The target is an ABM domain-containing protein from the fungal family Marasmiaceae; ABM stands for antibiotic biosynthesis monooxygenase. The sequence may cover only one domain of it. The binder is a nanobody, and both chains are numbered sequentially from their first residue.

Target sequence: MATLPETIKYVKGKFILIATVTAKEGKADELQKHLAAVREVANSSQEPGTLTYRTARGFGEESNKFVVVEEYENPAVLAHHASSAQYLALKESGVAAEISIALFDEFQ

The target site combines the N-terminal loop (M1 to P5), the neighboring helix residues E6, I8 and K9, and a second helical stretch running from P75 to S83, with Y87 and K91 beyond it. Much of it is nonpolar (L4, I8, P75, A76, L78, A79), with charges at its edges: E6 and E73 are negative, K9, K12 and K91 positive.

Starting design: QVQLVESGGGLVQAGGSLRLSCAASGSTFDIDVKGWYRQAPGKQREVVATSRDEDNIYYADSVKGRFTISRDNDKNTVDLQMNNLKPEDTADYYCRAINIRRVLVSPGYWGQGTQVTVSS

Co-folded model of the target and the binder:
Amino acid sequence: MATLPETIKYVKGKFILIATVTAKEGKADELQKHLAAVREVANSSQEPGTLTYRTARGFGEESNKFVVVEEYENPAVLAHHASSAQYLALKESGVAAEISIALFDEFQ
Amino acid sequence: QVQLVESGGGLVQAGGSLRLSCAASGSTFDIDVKGWYRQAPGKQREVVATSRDEDNIYYADSVKGRFTISRDNDKNTVDLQMNNLKPEDTADYYCRAINIRRVLVSPGYWGQGTQVTVSS
């Protein structure tokens, strides 16, 4: 898994997190199953402050690549999300080869 | 390593107040987010309040206006003032300390917990 960008120090409340995840060779279907399990708990009543959690998989030769679009009420909610059994199982599986994380403040 | 020790729990009547304290010791220079979580019997652990600094404080909706988190960087403590307590606040309360940049790769540090029981 990856550390958060230094820009986290500017986050004072609600924020968007975009994760791009590349599966290890031959592990994309397993990664998809893990991401789906994390998405299910993220959208459940166990994570009331997780406002958006959507998963997507690339097409064709990019089918080993995934995007996760996330929104949290605050950094503490992200810390809570990262403590779920489903997130820990994804981390322990070792199926991700490369992870990139960017943080955004949604504008209107 | 970082060790967290909670104190201040106990039995209190509904409407009463308690102040929880969490003392951190060890290699704490990288710790920037401190918070309180709780777990009622048969329920999942939930966030109660977190603090990154004086202006970066978050509360669960169920405790807003009743609970106040504060930190003392000189004493390496984070406190939770709990006012107007309700029976549904009954839980084990846990202190957590983390480096926010590492939250996706490390569970951070947890205390052993302190029990709060609110009687009607």
């Amino acid at each position: 898994m990856a550390t958060l960008p230094e820009t986290i120090k500017y986050v004072k409340g609600k924020f968007i997190l975009i994760a791009t995840v590349t599966a290890k060779e031959g592990k994309a279907d397993e990664l998809q199953k893990h991401l789906a399990a994390v998405r299910e708990v993220a959208n459940s009543s166990q994570e009331p402050g997780t406002l958006t959690y959507r998963t997507a998989r690339g097409f064709g030769e990019e089918s080993n690549k995934f995007v996760v679009v996330e929104e949290y009420e605050n950094p503490a909610v992200l810390a809570h999300h990262a403590s779920s059994a489903q997130y820990l199982a994804l981390k322990e599986s070792g199926v991700a080869a490369e992870i990139s994380i960017a943080l955004f403040d949604e504008f209107q | 390593q970082v060790q967290l020790v909670e104190s201040g729990g106990g039995l209190v009547q509904a409407g009463g107040s308690l102040r929880l304290s969490c003392a951190a010791s060890g290699s704490t220079f990288d710790i920037d987010v401190k918070g309180w979580y709780r777990q009622a019997p048969g329920k999942q652990r939930e966030v109660v309040a977190t603090s990154r600094d004086e202006d970066n404080i978050y509360y669960a909706d169920s405790v807003k206006g009743r609970f106040t988190i504060s930190r003392d960087n000189d004493k390496n403590t984070v406190d939770l003032q709990m006012n107007n307590l309700k029976p549904e606040d009954t839980a084990d309360y846990y202190c957590r300390a983390i480096n926010i940049r590492r939250v996706l790769v490390s569970p951070g540090y947890w205390g052993q917990g302190t029990q709060v029981t609110v009687s009607s």

This nanobody is modelled to use CDR2 and CDR3. R52 and N56 reach backbone near I8 and V11, while R101, V103 and L104 gather around L4. Structures and outcomes alike are computed, from predicted complexes and their interface scores, and nothing here has been measured. Each variant starts from the working design, meaning the best one so far.

## Variant 1: R52D, V103I, V105T

What happens when CDR2 takes R52D while CDR3 takes V103I and V105T?

Prediction: The trio is tolerated, about level with the working design, which stays unchanged. R52 had bonded to the backbone of I8 and packed against K9; D52 has no steady contact. I103 keeps A79 but loses L4 and L78, and T105 gives up A2 while its backbone bonds to K91. Gains and losses may offset each other, though three edits together cannot show which matters.

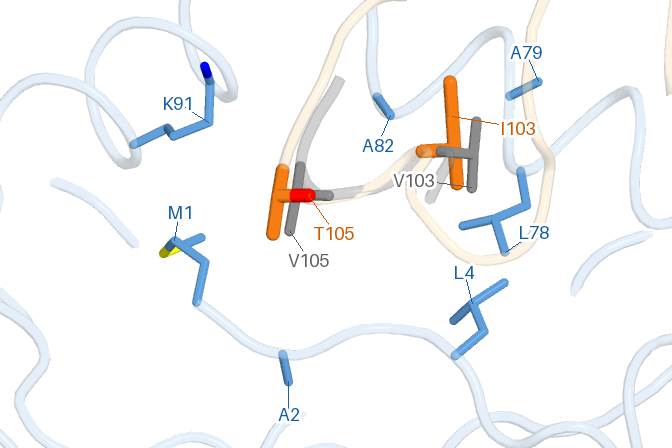
V105T and V103I near target residues M1, L4, L78, A79 and K91, with the old side chains gray, the new ones orange and the target's residues blue. Only one of the repeated predictions is pictured each time, with dashes for its possible hydrogen bonds; a bond that most other predictions lack is treated as absent in the text.

## Variant 2: Y58S, R101W

How does the working design respond to Y58S in CDR2 and R101W in CDR3?

Prediction: This pair is damaging, and by a wide margin, so it is not carried forward. Y58 had packed against N74, and R101 had formed a salt bridge with E6 and bonds to L4. The variant yields no pose reliable enough to read new contacts from, so the cause stays open, as does each edit's share.

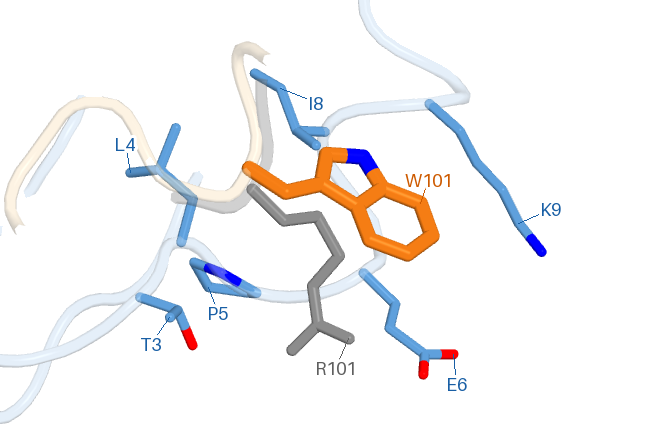
R101W beside target residues L4, E6, I8 and K9.

## Variant 3: R101A

Now R101 changes alone. What does R101A do?

Prediction: It is tolerated, neither better nor worse to any clear degree, and the working design stands. A101 loses the salt bridge with E6, the side-chain bond to L4's backbone and the packing on E6 and I8. The backbone-to-backbone bond with L4 remains. The inference is that this design does not depend heavily on the arginine's charge.

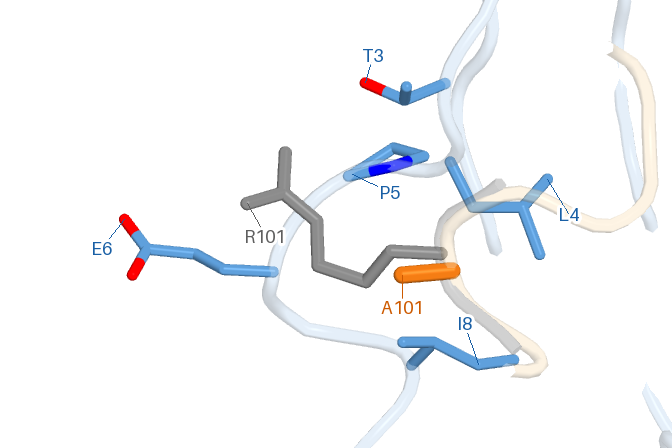
R101A beside target residues L4, E6 and I8.

## Variant 4: R52D, R101F, V105Y

Can the design take R52D in CDR2 together with R101F and V105Y in CDR3?

Prediction: It can, performing about on par in silico, but the working design is kept. D52 again makes no steady contact. F101 loses the salt bridge yet still packs against E6 and I8, and Y105 adds T3 to the M1 and A2 contacts of V105. The aromatic rings probably make up in packing for some of the lost polar contacts.

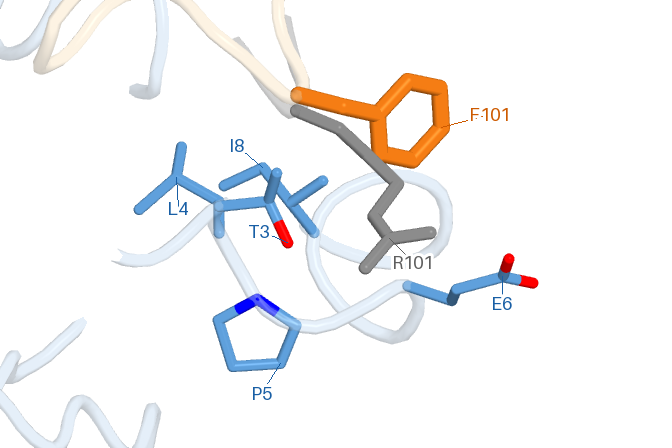
R101F beside target residues L4, E6 and I8.

## Variant 5: Y58M, V103W

What follows from Y58M in CDR2 and V103W in CDR3?

Prediction: The result is neutral, and the pair is not adopted. M58 trades N74 for P48, V77 and H80. W103 keeps L4 and L78, loses A79, and reaches H81, A82 and Y87. The whole pose shifts, and other residues drop contacts, including I100 with I8. The bulk of tryptophan may be what moves the binder, so that more contacts at one position bring no net gain.

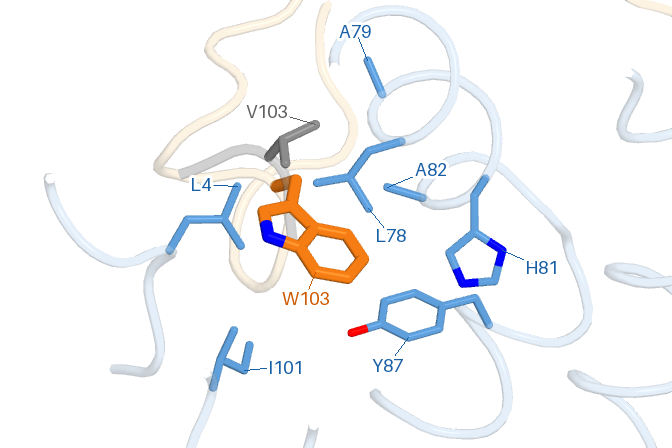
V103W among target residues L4, L78, H81, A82 and Y87.

## Variant 6: V103P

Position 103 in CDR3 changes by itself. How does V103P fare?

Prediction: It underperforms badly in silico and is dropped. V103 had packed against L4, L78 and A79; with proline, no dependable pose emerges. Proline's rigid ring restricts the backbone, which probably does not suit this part of the loop.

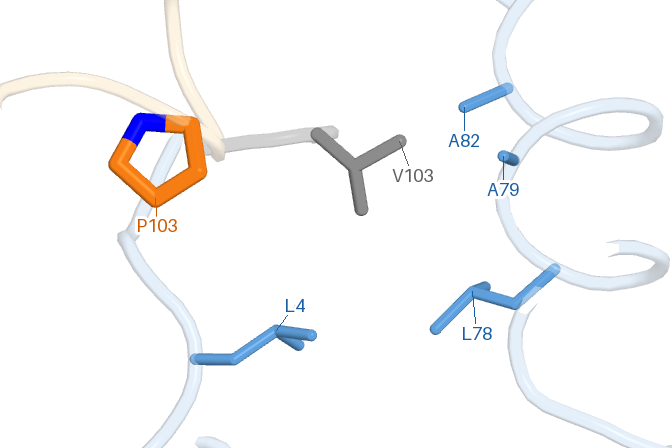
V103P laid onto the earlier design's pose, near target residues L4, L78, A79 and A82.

## Variant 7: L104Q

What if the neighboring CDR3 leucine becomes polar, as L104Q?

Prediction: The edit is damaging, plainly though not drastically, and the working design remains. L104 had packed against L4 and Y87, with its backbone bonded to Y87. Q104 still packs on Y87 and bonds to it, but contact with L4 is gone. A polar side chain is likely a poor replacement for leucine beside nonpolar L4.

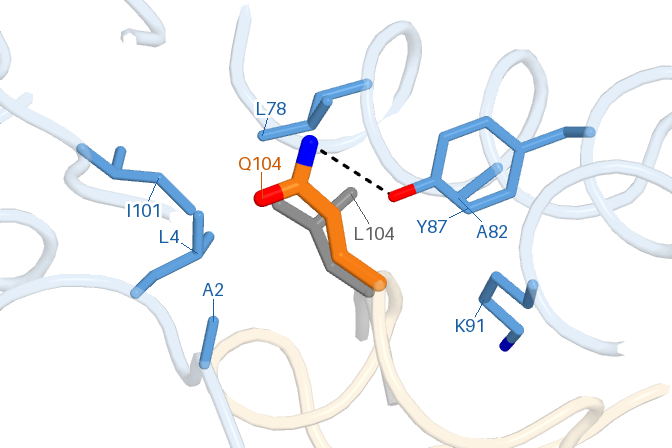
L104Q near target residues L4, Y87 and K91.

## Variant 8: R52V, N56R

Two CDR2 positions change together. What do R52V and N56R do?

Prediction: The pair outperforms the working design by a large margin in silico and becomes the new working design. R52's contacts with I8 and K9 give way to V52 packing on P75 and A76. N56 had bonded to V11's backbone; R56 bonds to the backbones of both I8 and V11, despite lying near the like-charged K12. Nonpolar valine suits P75 and A76, and the longer arginine probably reaches further, but the credit cannot be divided.

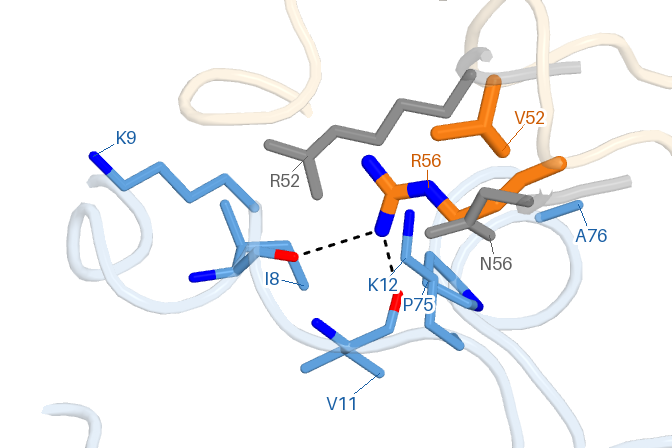
N56R and R52V near target residues I8, V11, K12, P75 and A76.

## Variant 9: F29S, Y58K, L104Y

How do F29S in CDR1, Y58K in CDR2 and L104Y in CDR3 perform together?

Prediction: They underperform by a wide margin, and none is kept. Position 29 has no steady contact before or after. K58 swaps packing on N74, P75 and A76 for V77 and a salt bridge with E73. Y104 even gains neighbors, among them L78, A82 and E70. The contacts do not explain so large a loss.

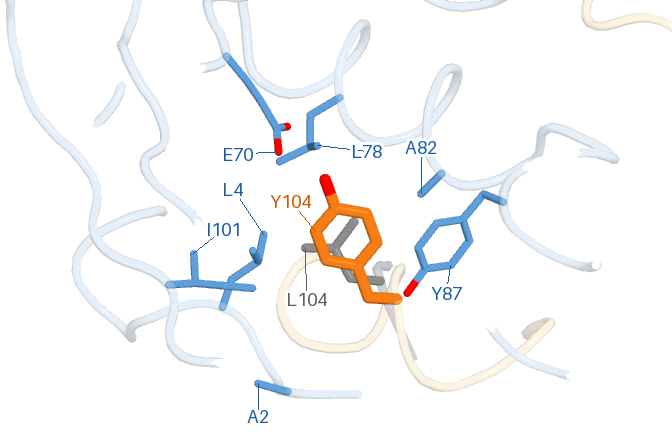
L104Y among target residues L4, E70, L78, A82, Y87 and I101.

## Variant 10: V103I

V103I was part of an earlier trio. What does it do alone in the current design?

Prediction: It is advantageous, a plain improvement, and I103 joins the working design. It keeps L78 and A79 but loses L4. Elsewhere, T50 now packs on A79, and the backbone of I57 bonds to N74. The slightly larger nonpolar side chain probably suits this greasy helix surface.

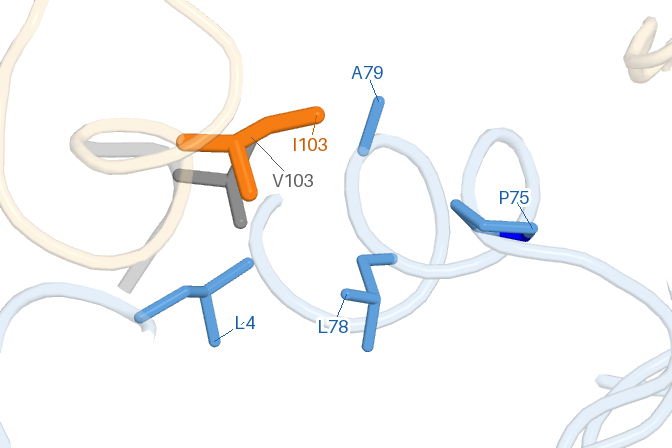
V103I near target residues L4, P75, L78 and A79.

## Variant 11: Y58F, R101E, S106R

What becomes of the design with Y58F in CDR2 and R101E and S106R in CDR3?

Prediction: The trio is severely damaging, and the working design is unchanged. F58 keeps its packing but loses Y58's bond to H80. R101's salt bridge with E6 is replaced by like charges close together, although E101 does pair with K9. R106, like S106, makes only marginal contact with K91. Repulsion between E101 and E6 is a plausible contributor, not an isolated cause.

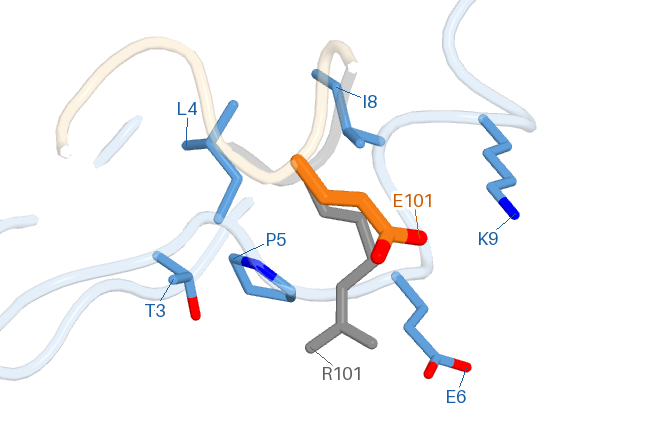
R101E beside target residues L4, E6 and K9.

## Variant 12: R101S, V105T

Two CDR3 edits come next. Does the design accept R101S with V105T?

Prediction: No, it underperforms heavily in silico, and the pair is left out. S101 keeps only the backbone-to-backbone bond with L4, losing the salt bridge with E6. T105 holds M1 but loses A2, T3 and the backbone bond to K91. Together the smaller, uncharged side chains may give up too much, yet R101A lost similar contacts at little cost in the earlier design, so the size of this drop is not fully explained.

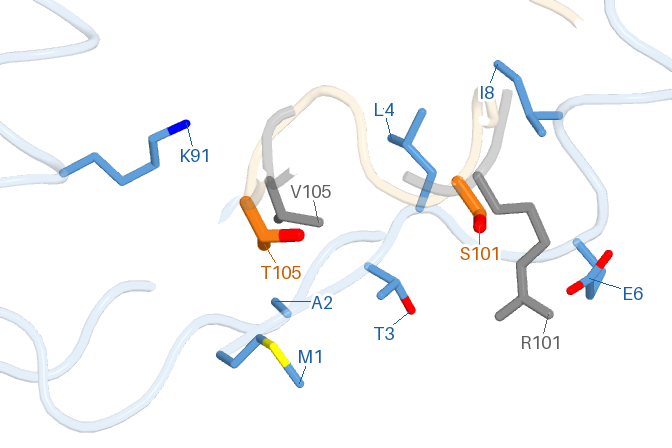
V105T and R101S near target residues M1, A2, L4, E6 and K91.

## Variant 13: N99D, I100L, L104Y

What is the effect of N99D, I100L and L104Y, all in CDR3?

Prediction: The set is damaging to a plain degree and is not carried forward. Position 99 touches nothing steadily in either version. L100 keeps I8 and adds L4 and P75. Y104 gains A82 and I101 but loses L78 and the backbone bond to Y87. That lost bond may count against the tyrosine, although the bundle leaves this unproven.

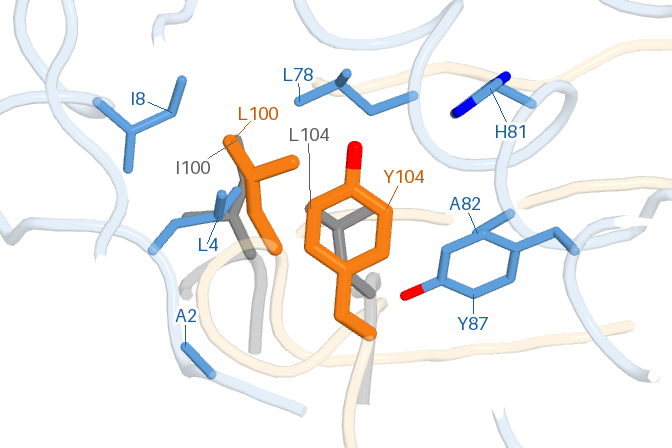
L104Y and I100L near target residues L4, I8, L78, A82 and Y87.

## Variant 14: Y58K, I100L, L104Y

Keep I100L and L104Y, but pair them with Y58K in CDR2. What now?

Prediction: This version underperforms by a wide margin, and the working design holds. K58 gives up A76 and H80 for a salt bridge with E73. L100 again adds L4 and P75, and Y104 gains A82 and I101 while losing its backbone bond to Y87. With three edits at once, no single one can be blamed.

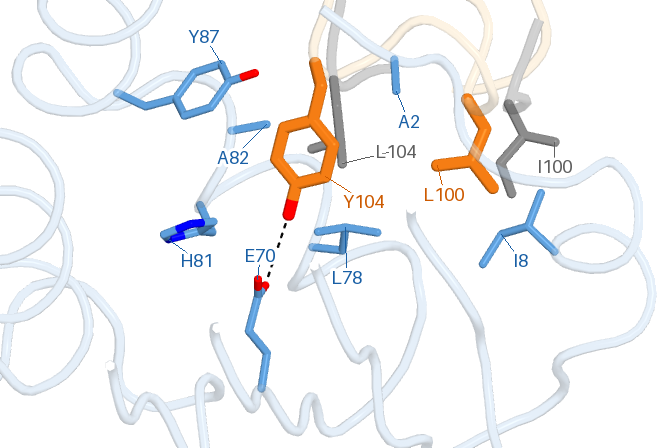
L104Y and I100L near target residues I8, E70, L78, A82 and Y87.

## Variant 15: I57V, S106K

What do I57V in CDR2 and S106K in CDR3 do to the design?

Prediction: They are damaging, a plain step down, and are not adopted. The backbone bond from I57 to N74 disappears, and K106 lacks even the marginal contact S106 had with K91. V52 also loses P75. The valine is only slightly smaller, so the loss of contacts around CDR2 is easier to describe than to explain.

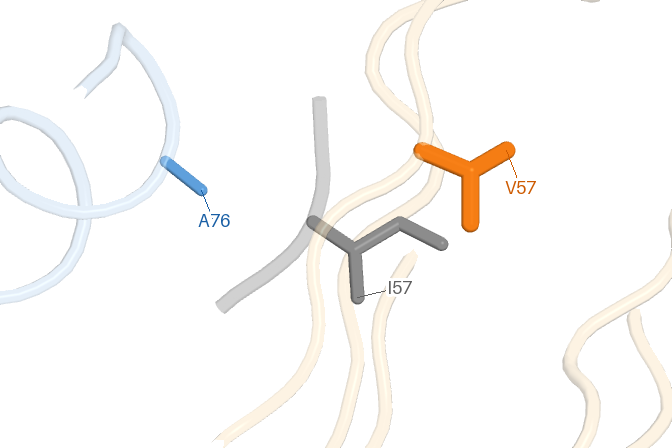
I57V near target residue A76.

## Variant 16: Y58K, I98A, I100L

How does Y58K in CDR2 perform alongside I98A and I100L in CDR3?

Prediction: The trio outperforms the working design clearly in silico, and all three edits are carried forward. K58 exchanges A76 and H80 for P48 and a salt bridge with E73, keeping V77. L100 adds L4 and P75 to I8, while position 98 has no steady contact either way. Opposite charges at K58 and E73 probably help, but the trio's credit stays shared.

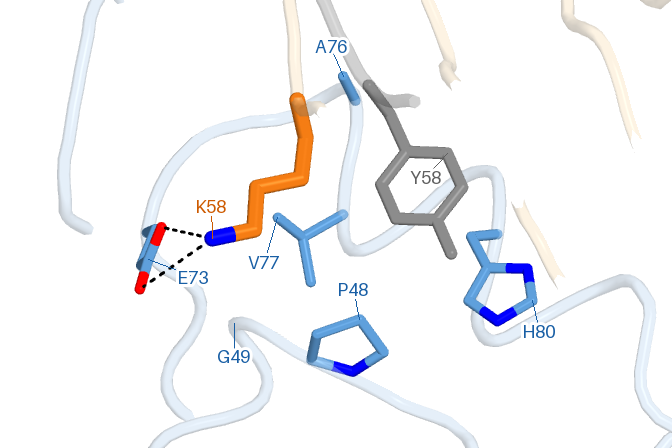
Y58K near target residues P48, E73, V77 and H80.

## Variant 17: R56L

R56 in CDR2 now changes alone. What does R56L do?

Prediction: It is tolerated, about equal to the working design, which keeps R56. L56 loses the side-chain bonds to the backbones of I8 and V11 but still packs on K12 and P75. That retained packing may cover for the lost polar contacts.

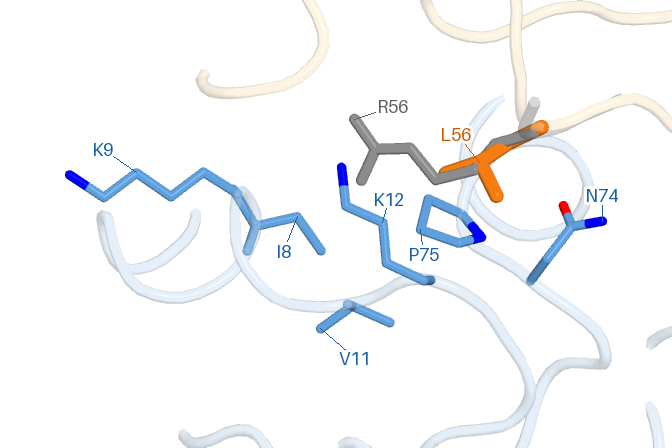
R56L near target residues I8, V11, K12 and P75.

## The final design

The best design overall is the one from variant 16. It carries R52V, N56R, Y58K, I98A, I100L and V103I, and is predicted to outperform the start by a large margin.

Final design: QVQLVESGGGLVQAGGSLRLSCAASGSTFDIDVKGWYRQAPGKQREVVATSVDEDRIKYADSVKGRFTISRDNDKNTVDLQMNNLKPEDTADYYCRAANLRRILVSPGYWGQGTQVTVSS

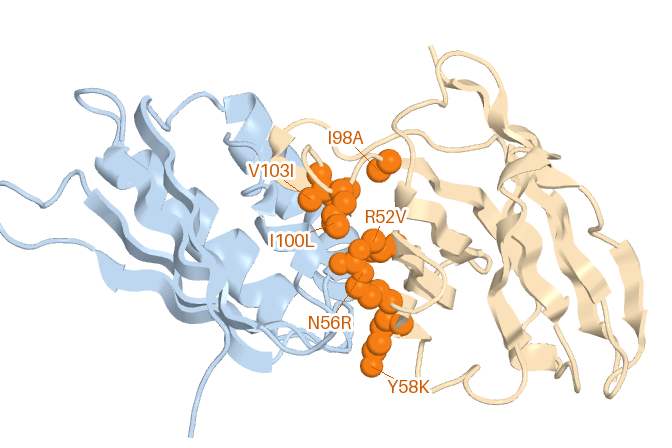
The whole final complex, with the target pale blue, the binder pale orange, and the side chains that differ from the start as orange spheres.

## What this target wants from a binder

The predictions favor a nonpolar CDR3 core against L4 and the helix around L78 and A79. At 103, isoleucine is the clearest single gain; tryptophan is merely tolerated alongside another edit, and proline is strongly disfavored. At 104, leucine is the safest choice: glutamine is worse by itself, and tyrosine appears only in losing bundles. Leucine at 100 reaches L4, I8 and P75, but it belongs to both losing and winning sets.

In CDR2, the predictions favor valine at 52, against P75 and A76, together with arginine at 56, where leucine does about as well. Lysine at 58 can pair with E73, but it wins only in the one set that leaves L104 alone.

Arginine at 101 remains a sensible partner for E6. Alanine was tolerated there in the starting design, while glutamate, serine and tryptophan all appear in heavily losing pairs or trios. The general cautions are to avoid negative charge near E6, polar side chains facing L4, and the assumption that more contacts mean a better design.